Engineer: The target is a bacterial dinitrogenase iron-molybdenum cofactor biosynthesis domain-containing protein, possibly just one domain of it: MSNVNNFSAMCINCYEEDDVFTIGIGDDSHDPKNFIIIGRFDEDELPVNECIGFQSESTEYELTDAIRSVQLTEDKLVIVLHEDAVKMIGIREYHVVIPAAKDSKSLGKCLREVFEGSDVPLQLS

The starting binder is a 115-residue nanobody: QLQLVESGGGLVQAGGSMRLSCAASRNFKIYGMGWHRQAPGKQRELVAKIVVQFTLYADSVKGRFTISRDNTKNTVYLQMNSLKVEDTAVYYCAAGLPLESYIYWGQGTQVTVSS

Backbone model:
């Protein structure tokens, strides 16, 4: 079995509520089979990487500092996880197809905001 | 220390309805909340949870149970309709906070469905 989860982004939302910046991407807005959530909540005493959380349909709880790299093109988002997260959930990479009707440039802006100041390689093209 | 306060459990006849509530005891920002249950002699299982904008349900409760959240009160609700004897269990509220890699659990509330 591949350690890759592939799905199409049928919803993409970026917002901030109660000082938590959130990116939610799923294959359905109400009952998704696949989704990812990337959150950022700054704490003065924590390194930036530890302020970034990851959740998916496969996580029981939010995983901090779990994202190894992020790549976004016009039609695809790839999230690669650290080995510790892979051991917990059995998935190494999320490959998300972004339909032509979705605004990948807005997603890129949201990703820039979430990963600001982090060590996580972020490739936006 | 976060505490989760559950309410609404009890005894109900099969086919009936019941609503569970769970509120955080402090003014924390709660990232995700949900419900798990454990029947006697069985493993704890997910019932329903809300993670940001997404809701997830166990197949055994889809169409009968509805999870909802009041963001202003850090409270999650579980509306349980068309209850079956098989729904008898201790129901546990669960919450995840931003930046924490573990789940806070309530003490549980008993739901008993009689035939």
């Amino acid at each position: 079995m591949s350690n890759v989860n592939n799905f199409s982004a049928m919803c993409i939302n970026c917002y901030e509520e109660d000082d938590v910046f959130t990116i939610g991407i799923g294959d359905d807005s109400h009952d998704p089979k696949n989704f990812i959530i990337i959150g950022r909540f700054d704490e003065d005493e924590l390194p930036v990487n530890e302020c970034i959380g990851f959740q998916s349909e496969s996580t029981e709880y939010e995983l901090t500092d779990a994202i190894r790299s992020v790549q976004l093109t016009e039609d695809k988002l790839v999230i690669v996880l650290h080995e510790d997260a892979v051991k917990m959930i059995g998935i190494r990479e999320y490959h998300v197809v972004i339909p032509a009707a979705k605004d990948s440039k807005s997603l890129g802006k949201c990703l820039r905001e979430v990963f600001e100041g982090s060590d996580v390689p972020l490739q936006l093209s | 220390q976060l505490q989760l306060v559950e309410s609404g459990g009890g005894l109900v006849q099969a086919g009936g309805s019941m609503r569970l509530s769970c509120a955080a005891s402090r003014n924390f920002k709660i990232y995700g909340m949900g419900w798990h249950r454990q029947a006697p002699g069985k493993q704890r299982e997910l019932v329903a949870k809300i993670v940001v904008q997404f809701t997830l349900y166990a197949d055994s409760v889809k169409g009968r149970f509805t999870i909802s959240r009041d963001n202003t009160k850090n409270t999650v609700y579980l509306q349980m309709n068309s209850l079956k004897v098989e729904d008898t269990a201790v129901y546990y509220c669960a919450a995840g906070l931003p930046l924490e890699s573990y789940i806070y659990w309530g003490q549980g509330t008993q739901v008993t469905v009689s035939s």

What does the site look like?

Analyst: The target's strands present I37 and V20 alongside the more polar N13, Y15 and Q55. Its loops add F41 and acidic residues such as D18, D31 and E62. Numbering runs sequentially along each chain, with no antibody scheme. All structures and binding effects discussed here are computed, and none is measured.

Engineer: What does K29Y do in the binder's CDR1?

Analyst: It is predicted to weaken binding. K29 rests against target D18, while the mutant has no reliable pose to inspect. Losing a positive charge beside an acidic loop is a plausible cause.

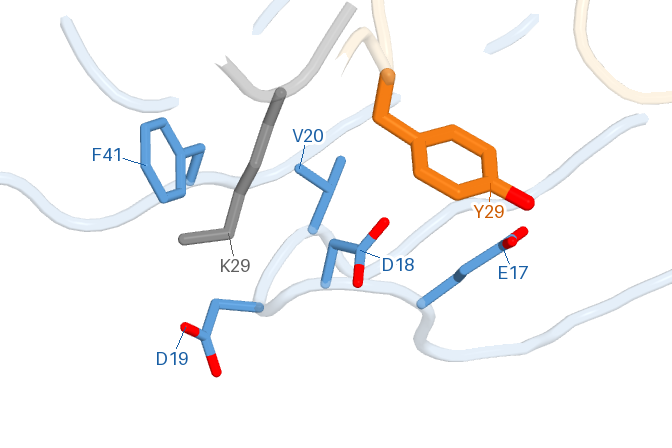
K29Y overlaid on the earlier pose near target D18, D19 and V20, with the old side chain gray, the new one orange and target residues blue. Dashes in these pictures mark polar contacts in a single prediction; the discussion ignores those that don't recur across predictions.

Engineer: And Y31I, in the same loop?

Analyst: Predicted binding is much stronger, and this mutant becomes the parent sequence. Y31 touches target V20, Q55 and E62, whereas I31 keeps only E62. Binder K29 gains target V20 and binder Q53 gains target G24, though binder T55 loses a hydrogen bond. Removing the ring may let neighboring residues settle better.

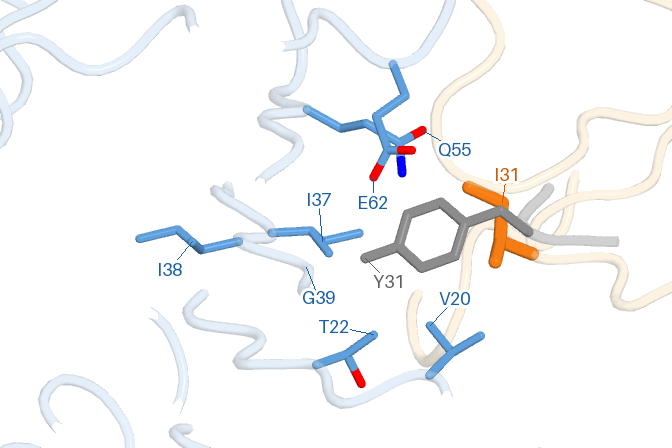
Y31I beside target V20, Q55 and E62.

Engineer: How does I31W compare?

Analyst: It is less likely to bind, by the model, so I31 stays. Tryptophan reaches target V20, G39 and Q55 as well as E62, so more contact is not automatically better. Both aromatics trail isoleucine, suggesting that this spot suits a compact aliphatic group.

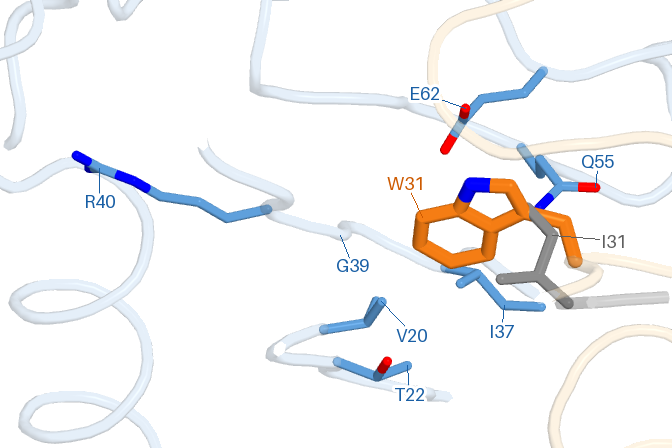
I31W among target V20, G39, Q55 and E62.

Engineer: What about F54H+L56I in CDR2?

Analyst: The pair is predicted to weaken binding. In the parent sequence, F54 nestles among target C11, G24, I25, G26, P32, F35 and I37, with binder L56 also covering P32 and F35. The mutant docks differently, with both new residues against target F41. Polar histidine may suit the original hydrophobic patch poorly, but the two effects are not separated here.

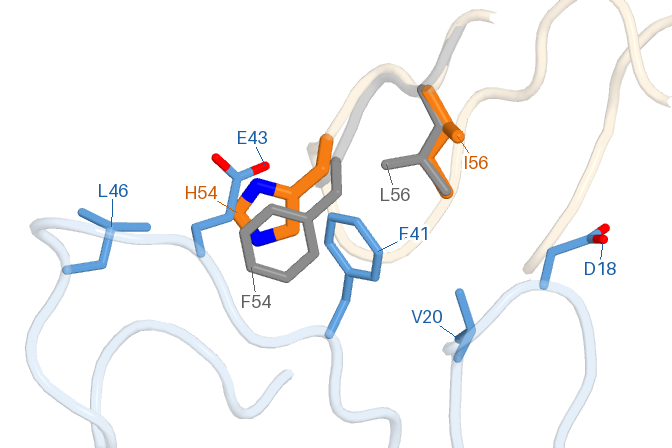
F54H+L56I near target F41, E43 and L46, with the old binder overlaid on the new pose.

Engineer: And V52L+L99T, spanning CDR2 and CDR3?

Analyst: Predicted binding is weaker. L52 meets the same target residues as valine, Y15, T22 and I37. T99 keeps target F41, C51 and a backbone hydrogen bond to E62, but loses T64. Crowding at 52 or reduced hydrophobic cover at 99 could outweigh the hydrogen bonds gained elsewhere.

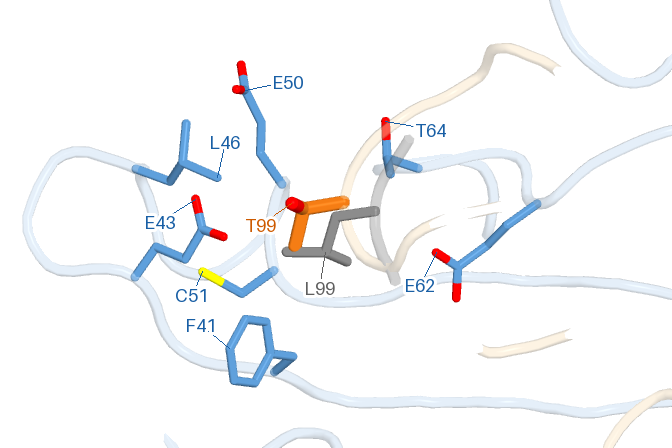
L99T beside target F41, C51, E62 and T64.

Engineer: What happens with K29Y+S101N, in CDR1 and CDR3?

Analyst: The model makes this mutant less likely to bind. Y29 stays against target D18 and V20 but trades F41 for E17. N101 keeps target Y61, while its hydrogen bond moves from the backbone of E62 to that of T64. The result agrees with K29Y alone and leaves the effect of S101N unknown.

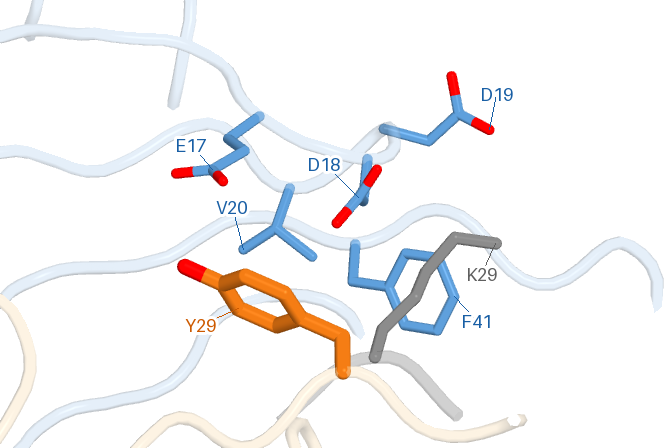
K29Y beside target E17, D18, V20 and F41.

Engineer: What does V52A do in CDR2?

Analyst: It is predicted to strengthen binding greatly, and it joins the parent sequence. Alanine gives up valine's contacts with target Y15 and T22, retaining just I37. The contacts alone do not explain the gain, though a smaller side chain may let the loop sit more comfortably against the strands.

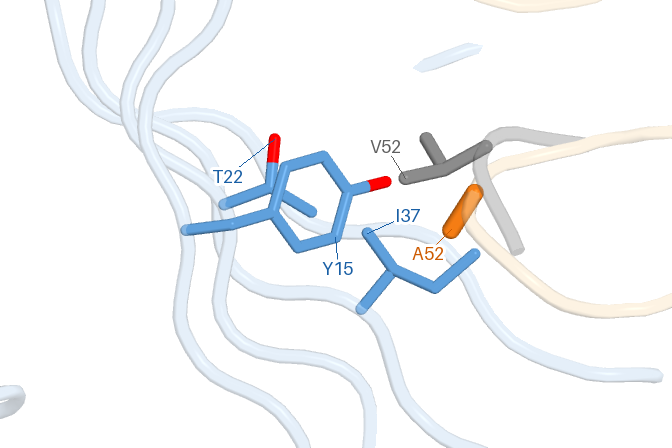
V52A facing target Y15, T22 and I37.

Engineer: And L99P in CDR3?

Analyst: Predicted binding is far weaker. Leucine lies against target F41, E43, C51 and T64, and its backbone hydrogen-bonds to E62. Proline loses F41, picks up L46 and bonds to T64 instead. Its ring restricts the backbone and removes the amide hydrogen, which probably disturbs how CDR3 lines up with the target.

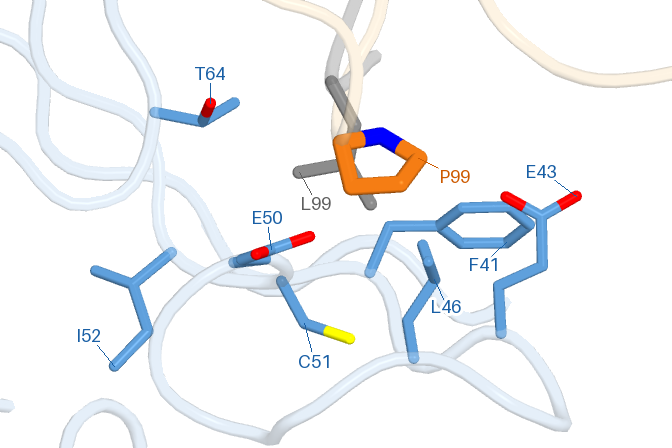
L99P among target F41, E43, L46, C51 and T64.

Engineer: How does G96Q+I103P fare, also in CDR3?

Analyst: This mutant is more likely to bind, by the model, and both substitutions carry forward. G96 has no steady contact, whereas Q96 hydrogen-bonds to target Q55. Binder position 103 shifts from target E60 to Y61, and the backbone of binder A52 gains a hydrogen bond to target N13. Glutamine's reach is an appealing explanation, but neither substitution is tested alone.

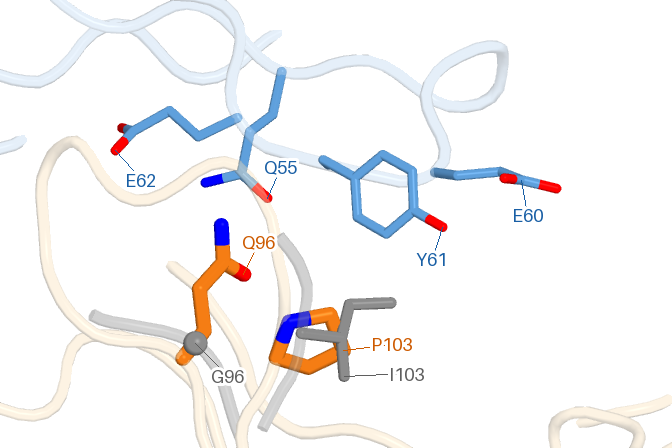
G96Q+I103P near target Q55, E60 and Y61.

Engineer: What about A52G in CDR2?

Analyst: It is predicted to weaken binding, so alanine remains. Glycine only grazes target Y15 and I37, and the backbone bond to N13 disappears. Binder F54 also loses target C11. Alanine's methyl group may provide useful packing while keeping the loop less flexible.

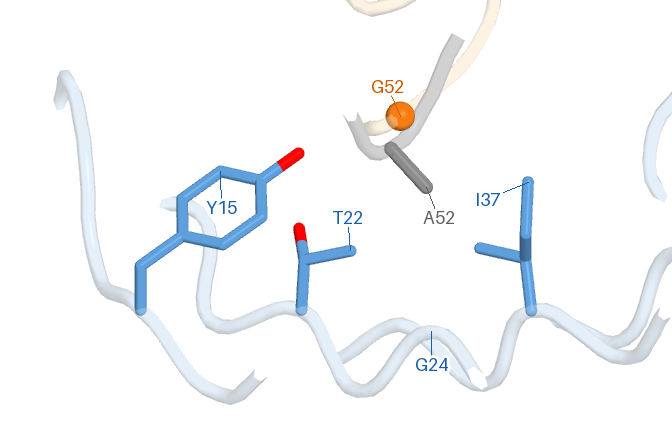
A52G beside target Y15, T22 and I37.

Engineer: And F54S+Y102E, in CDR2 and CDR3?

Analyst: By the model, this mutant is much less likely to bind. In the parent sequence, F54 occupies its hydrophobic patch and Y102 leans on target Y61. Both rings give way to polar groups, and no dependable pose emerges. Lost aromatic packing is a likely cause, though the blame cannot be divided.

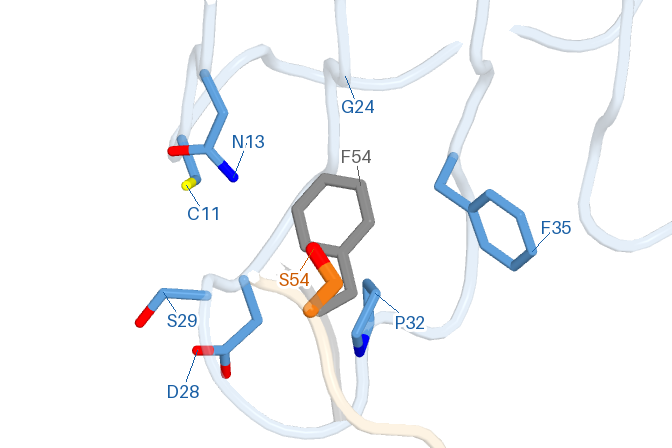
F54S overlaid on the earlier pose near target C11, G24, P32 and F35.

Engineer: What does F54H do by itself?

Analyst: Predicted binding is much weaker. The binder again adopts another pose, with H54 leaving the patch around target F35 to touch F41 and hydrogen-bond to E43. This isolates position 54 and suggests that a flat ring is not enough when it is polar.

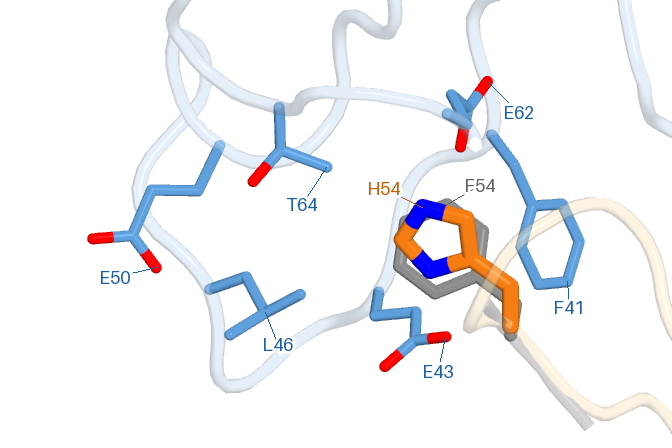
F54H near target F41 and E43, with the old binder overlaid on the new pose.

Engineer: How about Y57R+P103L, in CDR2 and CDR3?

Analyst: Together they are predicted to strengthen binding, giving a new parent sequence. R57 keeps tyrosine's packing and backbone hydrogen bond with target D31 and adds a salt bridge to it, while binder K62 loses its own. Binder T55 gains hydrogen bonds to target S29 and H30. Where P103 rests on target Y61, L103 only brushes E60 and Y61. The polar network looks the likelier source of the gain, but that is an inference.

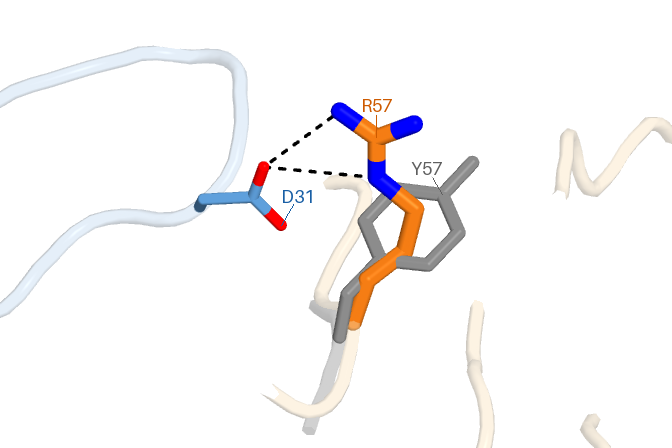
Y57R beside target D31.

Engineer: And A52F+T55L, both in CDR2?

Analyst: That mutant is less likely to bind, by the model. F52 spreads over target Y15, V20, T22 and I37 but loses the backbone bond to N13. L55 lacks threonine's hydroxyl, and its bonding to target S29, H30 and D31 shrinks to a backbone link with H30. Binder K29 also loses polar contacts with target D18 and D19. Either the added bulk or the lost hydrogen bonds could be responsible.

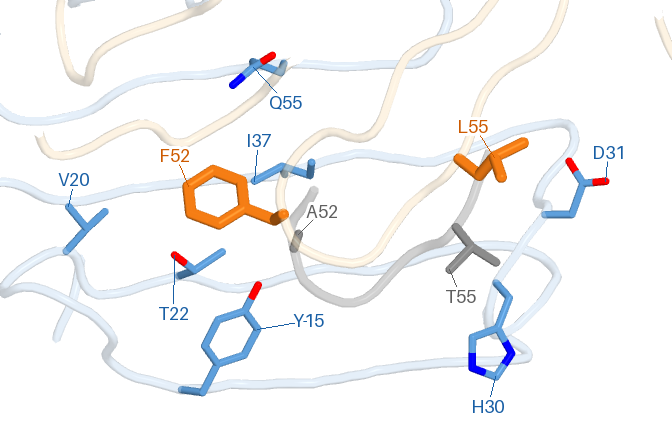
A52F+T55L near target Y15, V20, H30, D31 and I37.

Engineer: What about A52D+Q53E in that loop?

Analyst: Predicted binding is weaker. D52 hydrogen-bonds to target Y15 but gives up the backbone bond to N13. E53 bonds to target N13 in place of glutamine's packing against N13 and Y15, and binder T55 loses its links to target S29 and D31. Extra negative charge may be costly against an already acidic target.

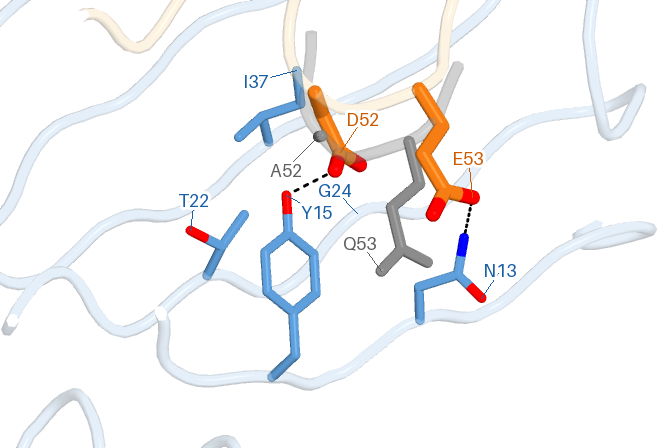
A52D+Q53E beside target N13, Y15 and I37.

Engineer: How does F54T fare?

Analyst: It is predicted to weaken binding sharply, and the mutant cannot be placed with confidence. Threonine is probably too short and polar to replace a phenyl ring against target P32, F35 and I37.

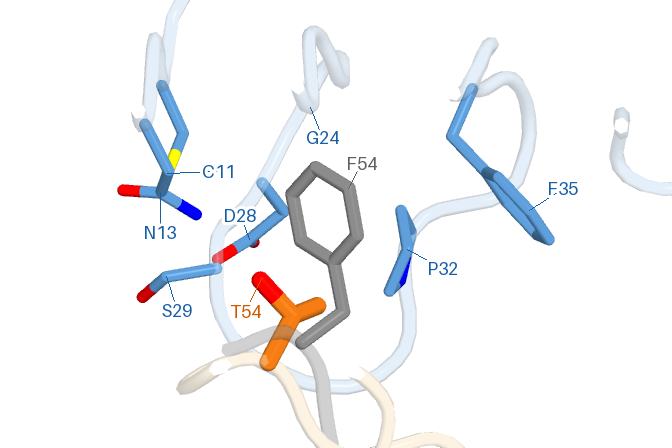
F54T overlaid on the earlier pose near target C11, G24, P32 and F35.

Engineer: And K29R+L99R, in CDR1 and CDR3?

Analyst: Predicted binding is essentially unchanged, and the parent sequence stays. R29 reproduces lysine's contacts, including the salt bridge to target D19. R99 keeps leucine's contacts with target F41, C51, T64 and E62, adding L46, a hydrogen bond to the F41 backbone and a salt bridge to E43. Its long stem may stand in for leucine, with the cost of partly burying a charge offsetting the new bonds.

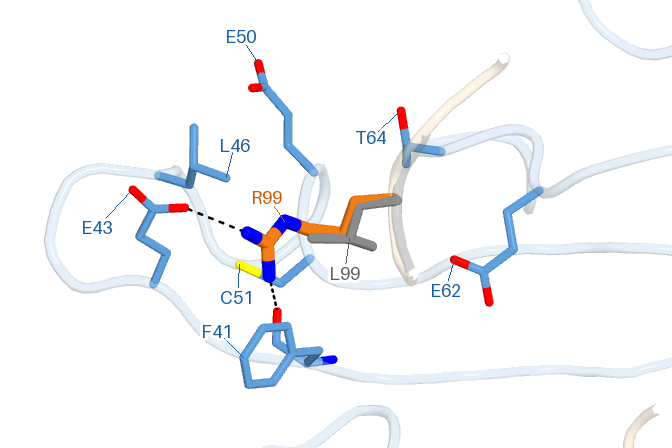
L99R among target F41, E43, L46, C51 and T64.

Engineer: Which design comes out best overall?

Analyst: The one carrying Y31I+V52A+Y57R+G96Q+I103L relative to the start: QLQLVESGGGLVQAGGSMRLSCAASRNFKIIGMGWHRQAPGKQRELVAKIVAQFTLRADSVKGRFTISRDNTKNTVYLQMNSLKVEDTAVYYCAAQLPLESYLYWGQGTQVTVSS

Its predicted binding is far stronger than the starting binder's, and its interface is modelled with confidence.

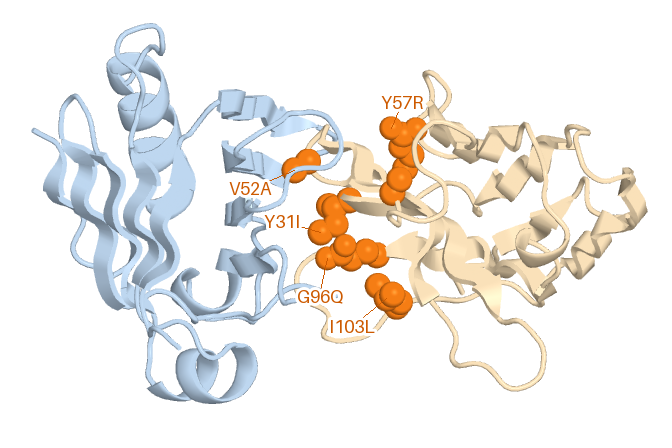
The whole final complex, with the target pale blue, the binder pale orange and side chains that differ from the start as orange spheres.

Engineer: So what does this target want from a binder?

Analyst: The predictions favor an interface anchored by binder F54 in the hydrophobic patch around target P32, F35 and I37. Nearby, binder position 52 does best with alanine, ahead of both valine and glycine, and position 31 prefers isoleucine to the aromatics tried. Position 99 suits a side chain long enough to cover target F41, C51 and T64, on a backbone able to bond to E62.

Around that core, the favored design places positive charges at binder positions 29 and 57, facing target D19 and D31, and hydrogen-bonding side chains at 55 and 96. The evidence for 55, 57 and 96 comes only from paired substitutions. The predictions argue against polar replacements for F54, proline at 99 and tyrosine at 29, and more tentatively against bulky residues at 52 or acids at 52 and 53.